The binder covered a surface of helix and strand, set with aromatic and aliphatic side chains, on an acetyltransferase (GNAT) family protein from Paenibacillus. All structures and binding effects described here came from computation, not measurement.

Target sequence: MYSFRDSNQKDFDDIAAFTKDRTESFYMFPKGRFPVESKQLYEVSLTRLMPTVIEFDQQVVGYSNFYDLVEGEYCWLGNVIIHRDFRGKGAGKYLMEVMITKAREELKVKQLQLVCHNTNTKALFMYYKLGFEPFDIKLAKDYNNEDVAGIKMRTSLSKD

The starting design was a 63-residue minibinder: MKEEKEVEELKAKMLELVEQGRPIEALHILFDYSLKNGEKHLKELFKFAVKLLKLSQEKEKKQ

Predicted structure:
Amino acid sequence: MYSFRDSNQKDFDDIAAFTKDRTESFYMFPKGRFPVESKQLYEVSLTRLMPTVIEFDQQVVGYSNFYDLVEGEYCWLGNVIIHRDFRGKGAGKYLMEVMITKAREELKVKQLQLVCHNTNTKALFMYYKLGFEPFDIKLAKDYNNEDVAGIKMRTSLSKD
Amino acid sequence: MKEEKEVEELKAKMLELVEQGRPIEALHILFDYSLKNGEKHLKELFKFAVKLLKLSQEKEKKQ
């Protein structure tokens, strides 16, 4: 059974180990170094809102946060990271539901927004099934200087 | 055969929308395809979408 809680500094040792290669690190922490450093993730978390972990059987298996809050309007979901062995097992959906609820009920925003690169097709598929829709796309380069795009997606958190 | 035809028809529609200056609508039909067909072909289709956007931007720079 999944549960959630606020992150603490020691969690970032676990989170830094979630990715197995540079492609996965790029998806979750595109501006970070590879291999992913616990200290760098923790330092980023200090600039973010509501850094949250999810657990399965007392193991940290997912992490996310918010950034750039515009009160009463929207915020951005950042650093959506799932432990590699828990992908396809409902962890991503659970984390998203937790963060959507926090955005709606605690941050009280009308929309939740995110950026997902076109190469992360599993995440794009999950976000769309959860009600996120694309609203912008920006061309970029990945760490190998190959063409990618950041797809901006959003979902409405209010009925009206 | 049928699936491959559907992918090619989707790519043609995406191209048409991008040429009309409607790239977000092209993304919407790609995402709708994924709901019906799952993750099959998604990497190919999103790579195609990026290619279309790059070519569209290069045309604008030459004009």

Its second and third helices faced the target. Below, residues numbered above 100 belong to the target, and all others to the binder. Each round was compared with the baseline, the best design up to that point.

## Round 1: Gln57 to Lys

Gln57, late in the binder's third helix, lay against the target's Leu139. With Lys in its place, predicted binding appeared unaffected, and the baseline stayed. Lys kept the same contact, probably because either side chain can rest its methylene groups on a leucine.

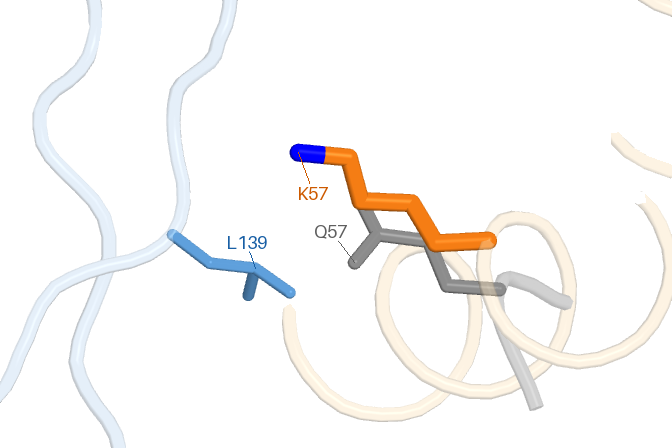
Gln57 to Lys beside Leu139, with the old side chain gray, the new one orange and target residues blue. Here and below, any dashes link polar atoms that lie close in one sampled model; the discussion ignores those that don't recur across predictions.

## Round 2: Phe31 to Tyr

Phe31, in the second helix, sat among the target's Leu124, Tyr128, Pro134 and Met153. It seemed that Tyr left predicted affinity far lower, and it was dropped. The new ring lost Leu124 but kept the other three. A hydroxyl on a rigid ring may have been hard to accommodate among these largely nonpolar neighbours.

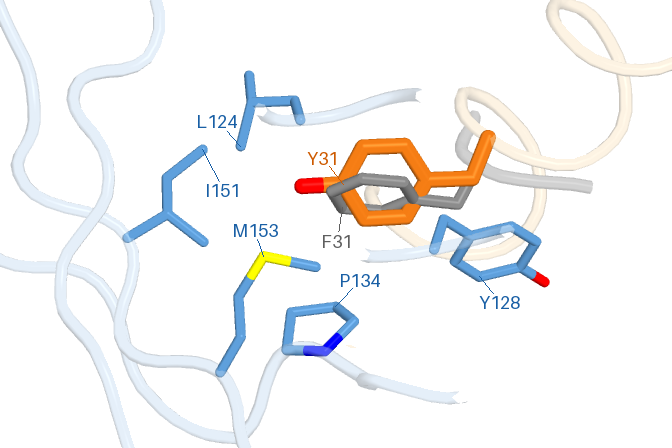
Phe31 to Tyr, with target residues Leu124, Tyr128, Pro134 and Met153.

## Round 3: Leu42 to Ser and Val50 to Ser

Both positions lay in the third helix, Leu42 against the target's Thr121 and Phe125, and Val50 against Asn118 and Val148. The two replacements loosened the binder's modelled hold and were discarded. Ser42 kept both partners, while Ser50 only grazed its neighbours. The loss of nonpolar surface probably outweighed a new hydrogen bond from the Phe46 backbone to Asn118, though neither serine could be blamed alone.

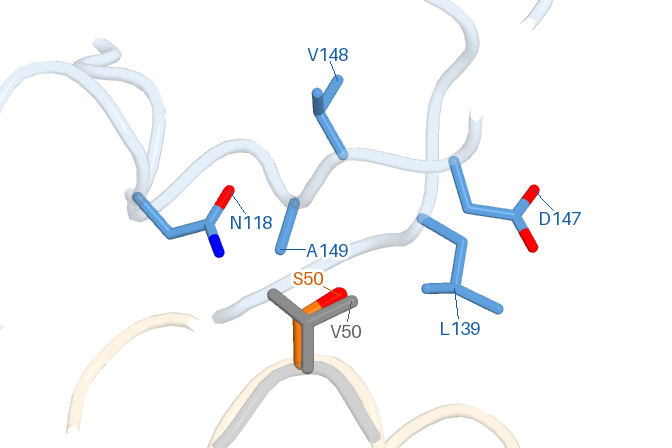
Val50 to Ser, with target residues Asn118, Leu139, Val148 and Ala149.

## Round 4: Phe46 to Thr

Phe46, midway along the third helix, touched the target's Asn118, Leu124 and Ile151. Predicted affinity improved after its replacement by Thr, and this design became the baseline. Thr46 touched only Asn118, forming a hydrogen bond to its backbone, while the binder's Leu27 now reached Ile151. Either the new bond or relief from a bulky ring could have accounted for the gain.

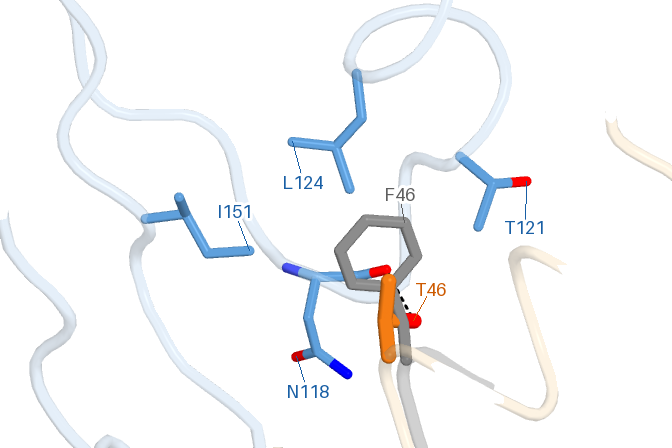
Phe46 to Thr, with target residues Asn118, Leu124 and Ile151.

## Round 5: Ser34 to Gly

Ser34, in the second helix, rested on the target's Phe125. The Gly variant was predicted to bind far more loosely than the baseline and was set aside. Gly34 scarcely reached the ring. Glycine also makes a helix more flexible, so the cost may have combined a lost contact with a less stable backbone.

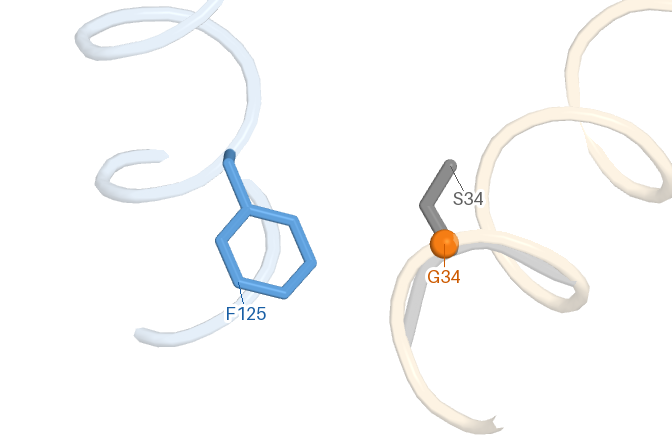
Ser34 to Gly beside the target's Phe125.

## Round 6: Val50 to Ala

Val50 was the third-helix residue next to the target's Asn118 and Val148. In the presence of Ala, modelled binding appeared greatly diminished, so Val was retained. The binder shifted: Ala50 met Ile137, Lys138 and Leu139, and Thr46 lost its hydrogen bond to Asn118. Contacts gained elsewhere, including a hydrogen bond from Glu39 to Thr121, did not compensate. Valine's branched side chain probably helped seat the helix, consistent with the weak contacts of Ser50 in round 3.

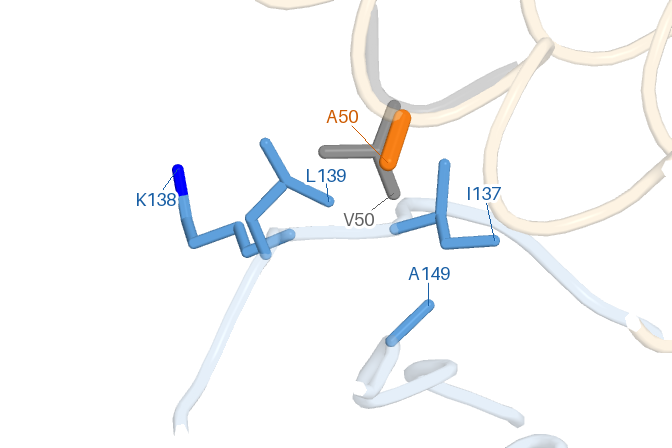
Val50 to Ala, with the old binder laid onto the new pose and target residues Ile137, Lys138, Leu139 and Ala149.

## Round 7: Lys61 to Ala

Lys61, near the end of the third helix, had no persistent partner on the target. Ala seemed to leave predicted affinity where it was, and the baseline stood. It found no partner either, which suggested that this position lay outside the interface.

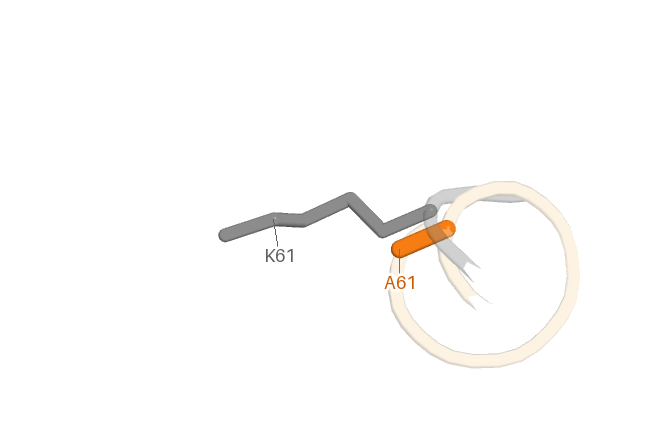
Lys61 to Ala, with no target residue close enough to be drawn.

## Round 8: Lys43 to Pro

In the baseline, Lys43 of the third helix only brushed the target's Thr121. Changing it to Pro tightened the computed hold, and Pro43 joined Thr46 in the baseline. The proline settled against Thr121. Proline often disrupts helices but is better tolerated near their beginnings, and here its compact ring may have offered a firmer surface than a mobile lysine.

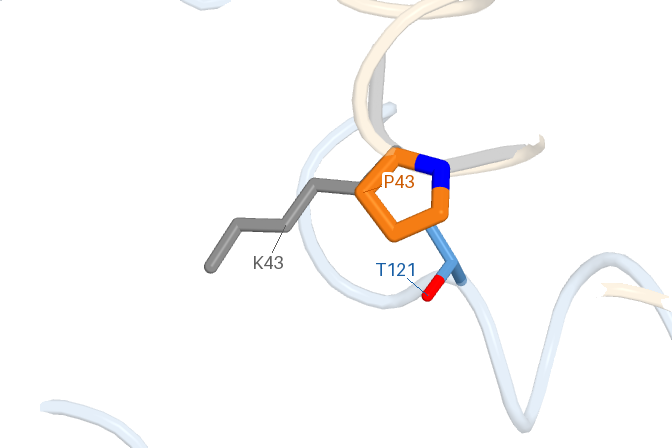
Lys43 to Pro beside the target's Thr121.

## Round 9: Lys47 to Asn

Lys47, one turn further along, made glancing contact with the target's Asn118. Predicted affinity was reduced after its replacement by Asn, which was not kept. Asn47 did form a hydrogen bond to Asn118, so the contacts did not explain the decline. Such a bond must compete with water, and asparagine's poorer fit to helical structure may also have counted.

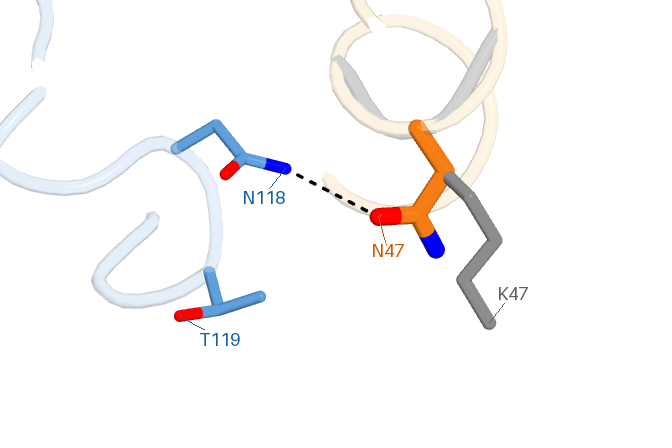
Lys47 to Asn, with target residues Asn118 and Thr119.

## Round 10: Leu27 to Phe

Leu27, in the second helix, nestled against the target's Pro134, Ile137 and Ile151. The Phe variant was expected to bind more loosely than the baseline, and Leu stayed. Phe27 kept all three partners, but the neighbouring His28 lost a hydrogen bond to the Pro134 backbone. The larger ring may have nudged the helix away from the target.

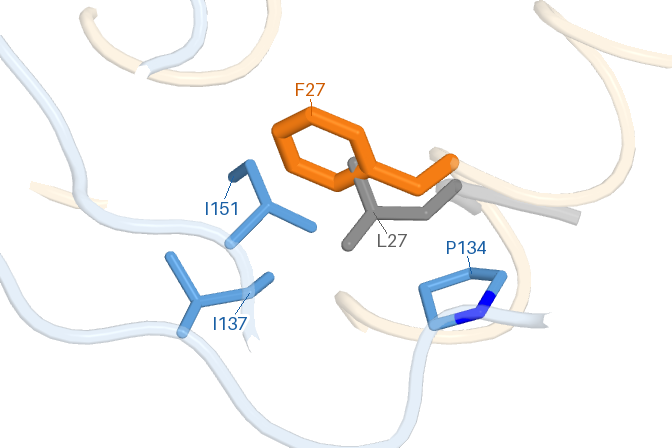
Leu27 to Phe, with target residues Pro134, Ile137 and Ile151.

## Round 11: Phe31 to Arg and Leu53 to Tyr

Phe31 still touched the target's Leu124, Tyr128, Pro134 and Met153, while Leu53, in the third helix, lay on Ile137 and Leu139. With both replacements present, predicted binding appeared enhanced, and both entered the baseline.

Arg31 lay along Tyr128 and Glu133 and formed a hydrogen bond to the Phe132 backbone. Tyr53 kept the leucine's partners. The binder's Ser34 and Leu42 gained contact with Tyr128, and Leu42 also reached Leu124, although Asp32 lost its hydrogen bond to Tyr128 and Leu27 left Ile151. Unlike the rigid tyrosine of round 2, arginine could perhaps bend to bring its polar tip to a partner. The gain could not be assigned to either replacement alone.

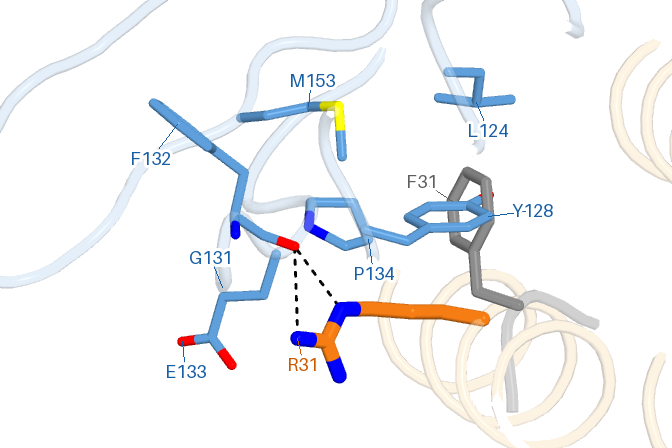
Phe31 to Arg, with target residues including Tyr128, Phe132, Glu133 and Pro134.

## Round 12: His28 to Phe

His28, in the second helix, touched the target's Glu133 and Pro134 and was hydrogen-bonded to the backbone of the latter. Phe appeared to leave computed affinity where it was, so His remained. Phe28 kept both contacts without the bond, suggesting that a flat ring was sufficient here. Loss of that bond alone was therefore unlikely to explain round 10.

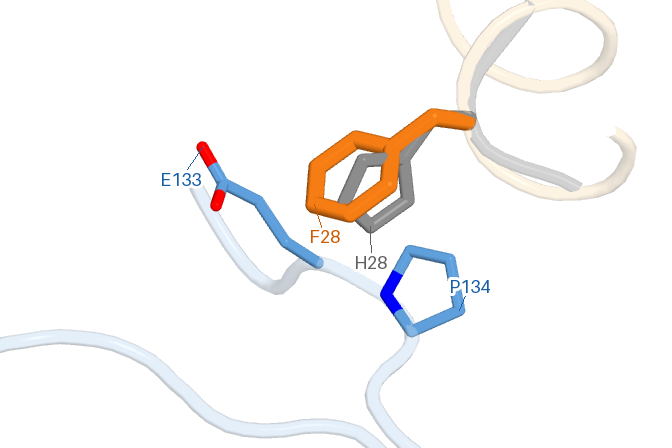
His28 to Phe, with target residues Glu133 and Pro134.

## Round 13: Glu8 to Ala

Glu8, in the first helix, made no lasting contact with the target. Changing it to Ala neither tightened nor loosened the predicted hold, and the baseline was kept. Ala8 was also out of contact, so the lost charge presumably mattered little to the interface.

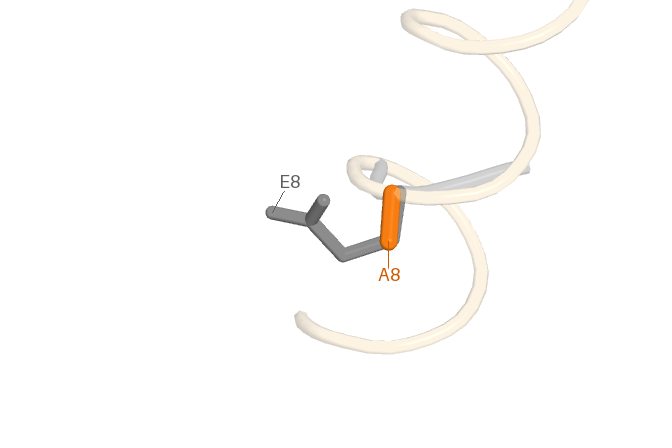
Glu8 to Ala, with no target residue near enough to be drawn.

## Round 14: Arg31 to Phe and Lys62 to Arg

Arg31 engaged the target's Tyr128, Glu133 and Phe132 backbone, whereas Lys62, at the end of the third helix, had no steady partner. Modelled affinity fell after the two replacements, and neither was adopted. Phe31 returned to Leu124, Tyr128 and Pro134, and Asp32 regained its bond to Tyr128. However, His28 lost its bond to Pro134, Ser34 left Tyr128 and Leu42 left Leu124. Since Arg62 made no steady contact, position 31 was the likelier cause, which supported a role for Arg31 without isolating it.

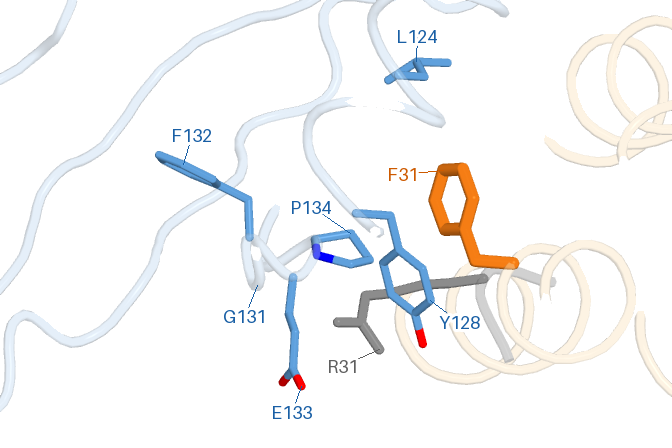
Arg31 to Phe, with target residues including Leu124, Tyr128, Phe132 and Pro134.

## Round 15: Leu42 to Ala

By now Leu42 touched Thr121, Leu124, Phe125 and Tyr128 along one target helix. The Ala variant was predicted to bind far more weakly than the baseline and was rejected. Ala42 reached only Thr121, and Leu27 lost Ile137. A methyl group apparently could not fill the space that leucine had occupied, in keeping with the decline in round 3.

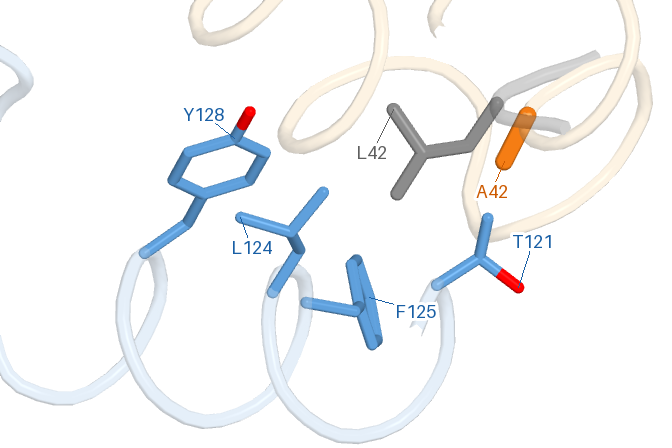
Leu42 to Ala, with target residues Thr121, Leu124, Phe125 and Tyr128.

## Round 16: Thr46 to Val

Thr46 lay against the target's Asn118 and was hydrogen-bonded to its backbone. In the presence of Val, predicted binding appeared unaffected, and Thr was retained. Val46, similar in shape but without the hydroxyl, touched Asn118 and Leu124. The gain in round 4 thus probably owed more to a compact side chain than to the hydrogen bond, though the Leu124 contact may have offset the bond's loss.

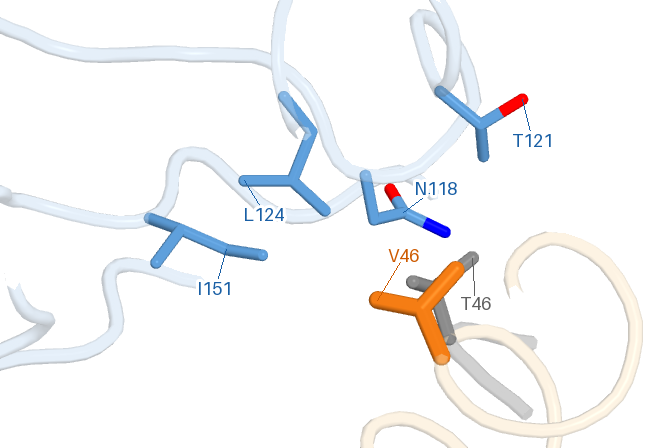
Thr46 to Val, with target residues including Asn118 and Leu124.

## The final design and its interface

The best design overall came from round 11: MKEEKEVEELKAKMLELVEQGRPIEALHILRDYSLKNGEKHLPELTKFAVKLYKLSQEKEKKQ

It carried Phe31 to Arg, Lys43 to Pro, Phe46 to Thr and Leu53 to Tyr. It was predicted to bind far better than the starting design, with a confidently modelled interface.

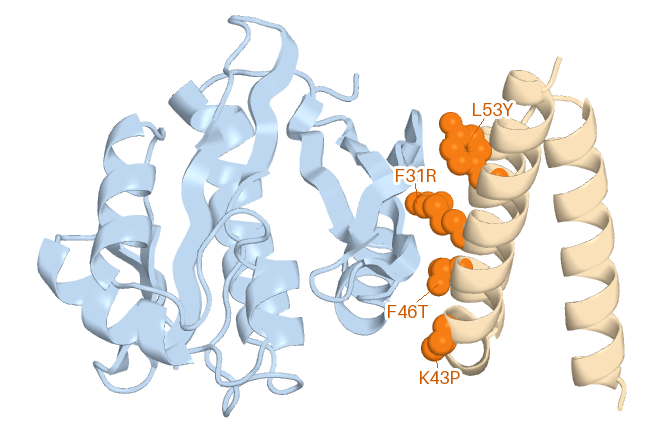
The whole final complex, with the target pale blue, the binder pale orange and side chains that differ from the start as orange spheres.

Against the target's helix, the predictions favored a sizeable aliphatic residue at binder position 42, Ser over Gly at 34, and Pro over Lys at 43. Beside the target's Asn118, they favored compact, branched side chains: Thr or Val at 46, and Val at 50.

Toward the target's strands, they favored Leu over Phe at 27 and accepted either His or Phe at 28. Arg31, reaching the Phe132 backbone, and Tyr53, lying on Ile137 and Leu139, were favored as a pair. The modelled salt bridges from Glu39 to Lys122 and from Lys54 to Asp147 went untested, while positions 8, 57 and 61 tolerated the replacements tried.

The predictions argued against shrinking positions 34, 42 or 50, against large rings at 27 or 46, and against Tyr at 31 or Asn at 47. Overall, they favored side chains sized to their sites more consistently than they favored extra hydrogen bonds.